User: A leucine on a helix of this Actinomycetes acyltransferase sits ringed by nonpolar side chains from a 64-residue minibinder. What surrounds it?

Target: MPRDRGDIMRVLRKIMNRLRASARGHHGAKLQPGVTMRGVGTYDLHRGAIIRRQARIHVGSGARLTVMRGAAVGTRNTINVEAGLTLHEGAELSWDVEIMDTDFHDIEYEDGRRHVRSAPISIGRHVLVGARAVILKGVTIGDGAIIAAGAVVTRDVEPGAIVAGNPARPVGRAASWR

Starting binder: MEVLILTDRSRELMRQMKAVLDGIDLSGYSPEHQEAARIVKEAAVDGDLARVARAGQAFLDAKN

Predicted complex (target, then binder):
């Protein structure tokens, strides 16, 4: 049994995080306080998935959000899914990340090229997405990549690459991160 | 409005909440803590998931 007040509060918070997830049918996941999960699409939260404080998520009709084992949506993340989003095992989103797999609007280009309004996003195993990064539609981020803080990712990122800037560009290679 | 699902896992978690609160001396805690704890314990026995969730958070938010 916890003995002091700090230990008691810590134990109760852990139970509450699991209770919030289990109550919504996401057995084995954890939802921290203030998380909103809206829309009529599918939330596929695997055992060991974590949605951190005040994340705001919308999954549209016919779309799926998958958060795999050990992957985490970060504090105050804003996530809009109209095609699909997968966070693979151990992928970690830092605070204030924004993910949008849709432009929300139809665009007719002057040169006549086709506009793809929505396209799925995949975030690979053990990817680290830095604080305040933005991930846009149709992007695949390869395993072990690192997205620098504040980066705006508009194109695929190779496995193990480190990208930075707006638009994000390769700036190095990662051996690991912890 | 979120639909809360009463499952074996959620019942187990509610029992764990009650067990933790049963095991501590609340006399040094504020009246707000004591009331929230009382509600959690009652709601857990009743299987009232919404009430456990609300009162559990109230216990965590209360000031001493």

Expert: That is target L19, part of a nonpolar stripe with M9, L12, I15, M16 and A23, bordered by arginines. The binder meets it with its first and third helices and nearby loops. None of these binders has been made or assayed; all structures and outcomes are computed.

User: The first trial changes binder E to R at position 2 and L to Y at position 4. E2 forms a salt bridge with target R24, and L4 touches target A23. Is this likely to hurt?

Expert: No, predicted binding stays about the same. Binder Y4 still touches target A23, while binder R2 faces a like charge in target R24, suggesting that the salt bridge matters little. The starting design remains the current lead.

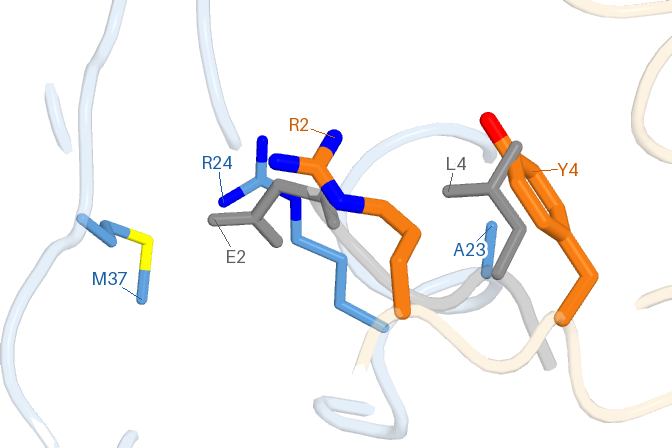
E to R at position 2 and L to Y at position 4 near target A23, R24 and M37, with old side chains gray, new ones orange and target residues blue. Throughout, dashed lines are the polar contacts of just the one model drawn; the text counts only contacts that most of the models share.

User: What would you expect from H to Y at position 33 and G to I at position 56? The originals graze target M9 and M16, respectively.

Expert: Much weaker predicted binding, with no reliable placement of the binder. The added bulk may crowd the interface or the binder's own helices, but neither change is isolated.

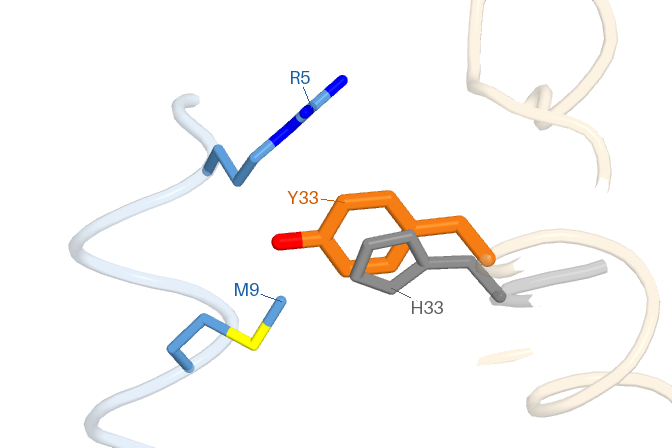
H to Y at position 33, overlaid on the earlier pose beside target R5 and M9.

User: Beneficial, detrimental or neutral: V to F at position 52 and A to M at position 53? V52 brushes target L19, and A53 brushes target M16.

Expert: Beneficial, as predicted here, so this becomes the current lead. Both new side chains rest against target L19, and the methionine also reaches target R20 and A23. Together they probably fill space the smaller residues leave open.

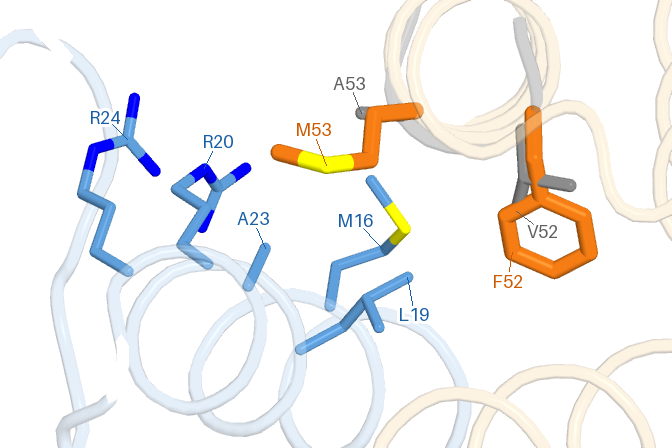
V to F at position 52 and A to M at position 53, with target M16, L19, R20 and A23.

User: Binder L4 now touches target R24, and binder M17 lies against target L12, I15 and M16. Claim: L to V at position 4 with M to A at position 17 improves on the current lead. Agree?

Expert: Disagree; predicted binding is worse. Binder V4 only skims target A23, and binder A17 keeps just target I15. Shortening the methionine probably leaves a hollow over the stripe, though hydrogen bonds to target S22 also disappear.

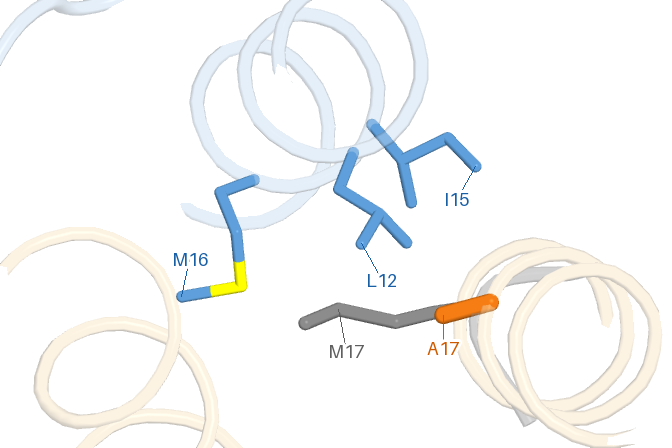
M to A at position 17, with target L12, I15 and M16.

User: Would L to V at position 21 and Q to R at position 57 hurt? L21 grazes target L12, and Q57 hydrogen-bonds to target R20.

Expert: Yes, they are predicted to hurt. Binder V21 settles against target L12, but binder R57 loses the hydrogen bond and merely brushes target M16. Arginine is probably a poor partner for the positive target R20.

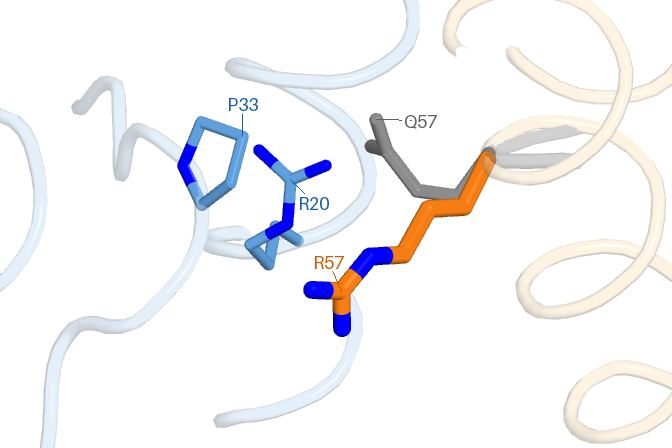
Q to R at position 57, with target R20 and P33.

User: What should S to F at position 10 and F to W at position 59 do? S10 hydrogen-bonds to target S22, and F59 covers target M9 and L12.

Expert: They greatly weaken modelled binding, and no dependable bound arrangement emerges. Phenylalanine may be too large for the serine's place, although the tryptophan could contribute.

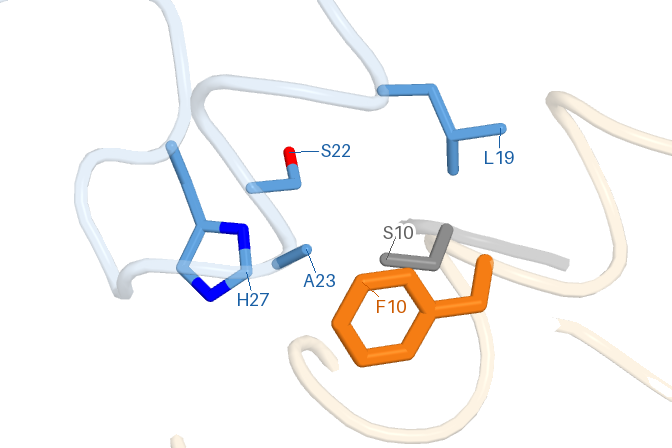
S to F at position 10, with target L19, S22, A23 and H27.

User: Choose a label for L to E at position 13 and F to I at position 59. L13 contacts target I15, R18 and L19; F59 contacts target M9 and L12.

Expert: Neutral in the prediction, so neither is kept. Binder E13 loses target I15 but hydrogen-bonds to target S22 in place of binder S10. Binder I59 loses target L12, which binder L21 picks up. The gains and losses may cancel.

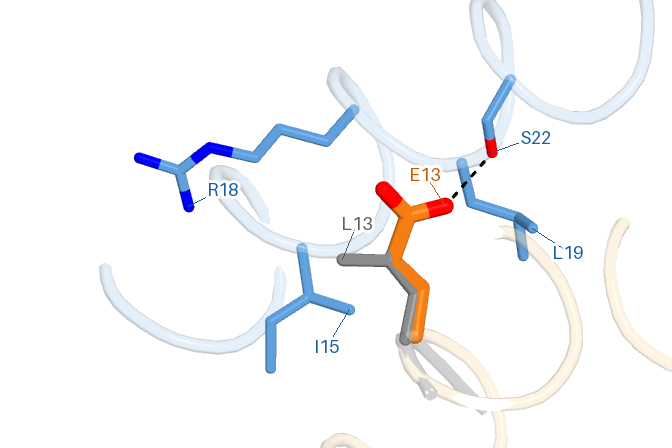
L to E at position 13, with target I15, R18, L19 and S22.

User: Beside F59, which covers target M9 and L12, binder L60 meets target L12, R13 and M16. Claim: F to W at position 59 with L to V at position 60 should bind better. Agree?

Expert: Disagree; it is predicted to bind worse. Binder W59 keeps the same partners, but binder V60 loses target L12, and binder N64 loses its hydrogen bond to target R5. Valine may be too short, or tryptophan may shift the helix end.

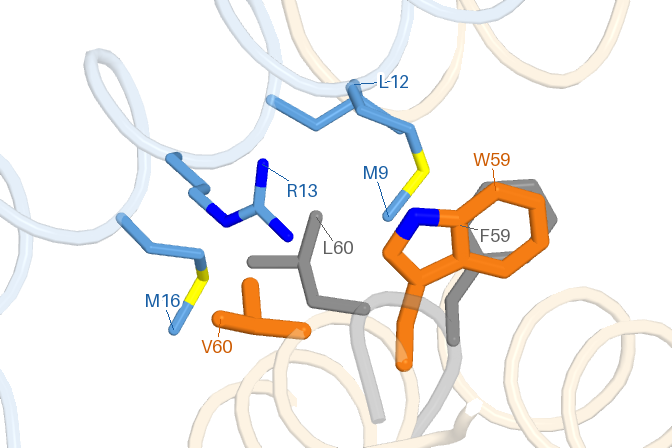
F to W at position 59 and L to V at position 60, with target M9, L12, R13 and M16.

User: Is V to P at position 3 with D to S at position 22 likely to hurt? Binder V3 skims target A23 and R24, while binder D22 has no lasting target contact.

Expert: No, it is predicted to help, and becomes the current lead. Neither position gains contacts, so their own interactions do not explain it. Binder T7 gains a hydrogen bond to target S22, perhaps because proline stiffens the loop.

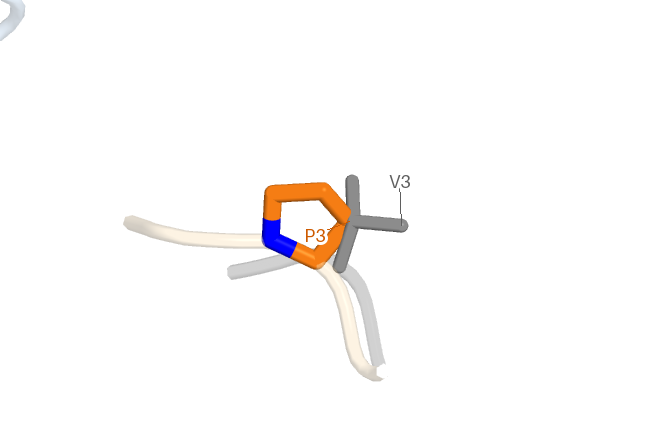
V to P at position 3, with no target residue near enough to show.

User: What do you expect from L to A at position 49 and F to L at position 59? L49 rests on target L19 and A23, and F59 on target M9 and L12.

Expert: A large drop in predicted binding. Binder A49 loses steady contact, binder L59 only grazes its partners, and binder T7 loses its new hydrogen bond. Thinning the cover at both ends of the stripe is the likely cause.

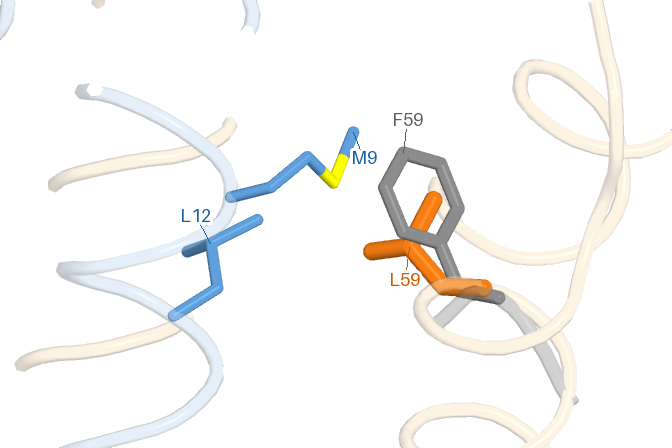
F to L at position 59, with target M9 and L12.

User: Which label fits S to T at position 10 and V to I at position 20? S10 hydrogen-bonds to target S22, and V20 touches target L12.

Expert: Beneficial, by the prediction, and both enter the current lead. Binder T10 gives up the hydrogen bonds and nestles against target L19, S22 and A23, while binder I20 stays on target L12. Each adds a carbon, so closer nonpolar packing plausibly outweighs the lost bonds.

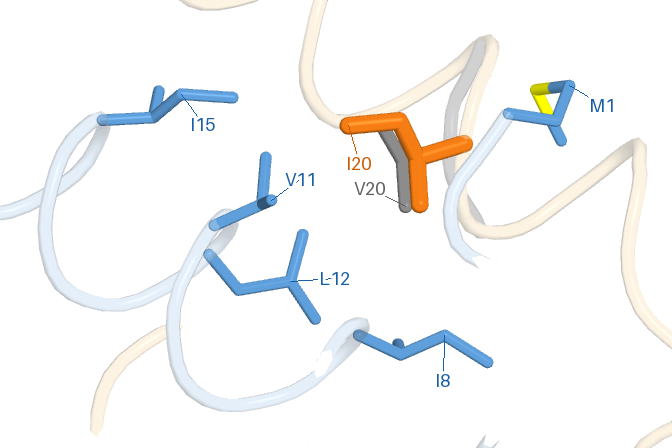
V to I at position 20, with target I8, V11, L12 and I15.

User: Binder E2 now only brushes target R24, M37 and Y43, while binder L49 sits on target L19 and A23. Claim: E to Y at position 2 with L to F at position 49 is an improvement. Agree?

Expert: Disagree; computed binding is far worse. Binder Y2 grazes target A23 and binder F49 keeps the leucine's partners, but binder I5 loses its backbone hydrogen bond with target A23, and binder T10 leaves target L19 and S22. The rings may push neighboring residues out of place.

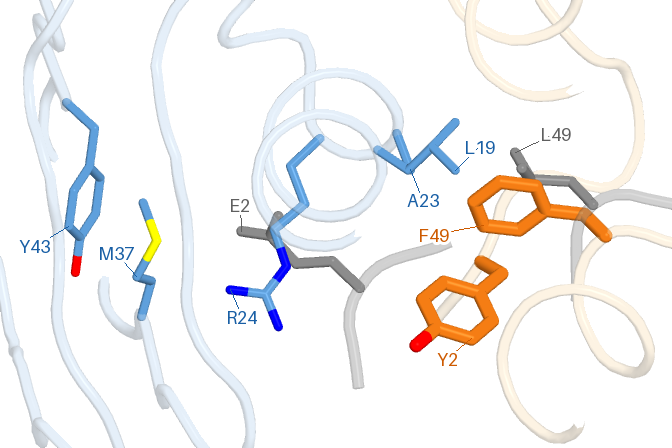
E to Y at position 2 and L to F at position 49, with target L19, A23, R24, M37 and Y43.

User: Would M to Y at position 53 and L to D at position 60 do harm? M53 touches target L19, R20 and A23; L60 spans target M9, L12, R13 and M16.

Expert: Yes, predicted binding suffers. Binder Y53 hydrogen-bonds to target R24 but leaves target L19, and binder D60 trades the leucine's contacts for a salt bridge with target R20. These polar links probably cannot repay the lost nonpolar burial.

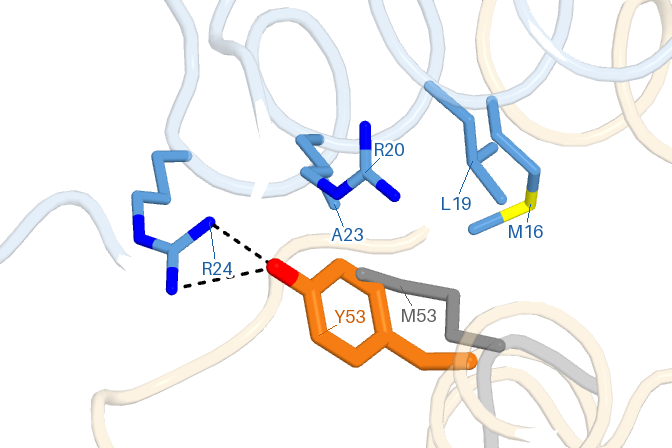
M to Y at position 53, with target L19, R20, A23 and R24.

User: What effect, if any, should L to W at position 13 and Y to E at position 29 have? L13 meets target I15, R18 and L19, and Y29 lies against target R5.

Expert: They are expected to weaken binding. Binder W13 keeps the same partners, but binder M14 loses target L19. Binder E29 forms a salt bridge with target R5, while binder G28 loses its backbone hydrogen bond to that arginine. Crowding, a disturbed loop or both could be responsible.

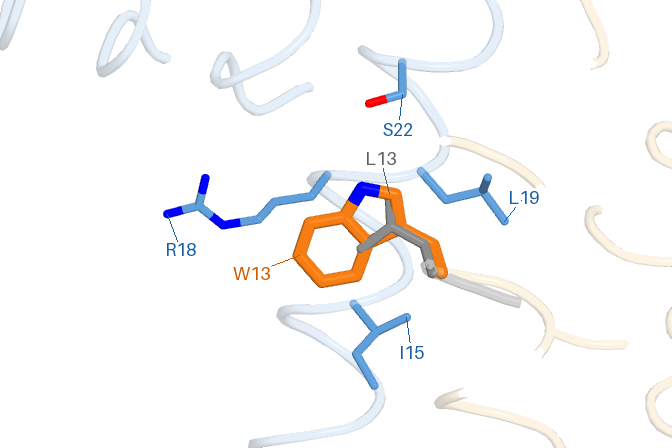
L to W at position 13, with target I15, R18, L19 and S22.

User: Beneficial, detrimental or neutral: L to M at position 4 and I to E at position 5? L4 touches target R24, and I5 shares a backbone hydrogen bond with target A23.

Expert: Detrimental, in the prediction. Neither new residue holds steady contact, and binder T10 and M53 both lose target A23. The original side chains probably help position the loop for its backbone bond.

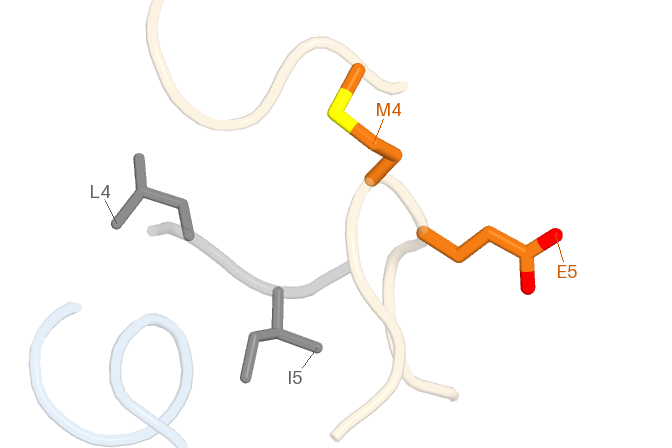
L to M at position 4 and I to E at position 5, with the old binder overlaid on the new pose and no target residue near enough to show.

User: Which design comes out best, and what does this target want?

Expert: The best carries V to P at position 3, S to T at position 10, V to I at position 20, D to S at position 22, V to F at position 52 and A to M at position 53. It is predicted to bind far better than the start, with a confidently modelled interface.

Its sequence: MEPLILTDRTRELMRQMKAILSGIDLSGYSPEHQEAARIVKEAAVDGDLARFMRAGQAFLDAKN

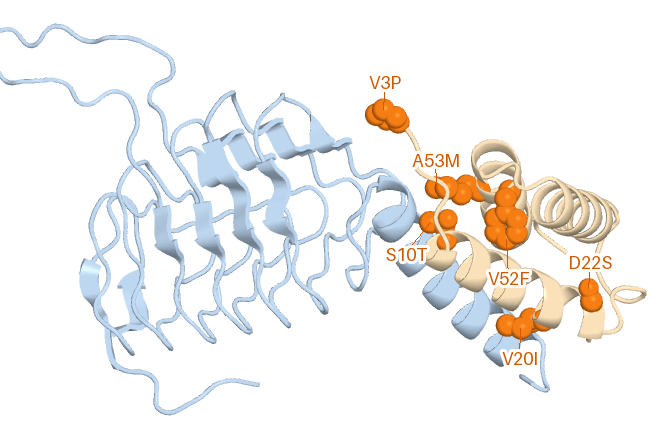
The final complex, with the target pale blue, the binder pale orange and side chains that differ from the start as orange spheres.

The changes come in pairs, so individual preferences remain inferences. The predictions favor fitted nonpolar cover along the target helix: binder T10, L13, M14, L49, F52 and M53 around target L19, and binder M17, I20, F59 and L60 around target L12. At the edges, they favor keeping binder I5's backbone against target A23, neutral Q57 beside target R20, and G28, Y29 and N64 at target R5.

They disfavor shortening binder M17, L49 or L60, placing large rings at binder positions 10 or 49, putting arginine at 57, and trading nonpolar contact for salt bridges. Binder positions 13 and 59 allow some variation, and the salt bridge from position 2 appears dispensable.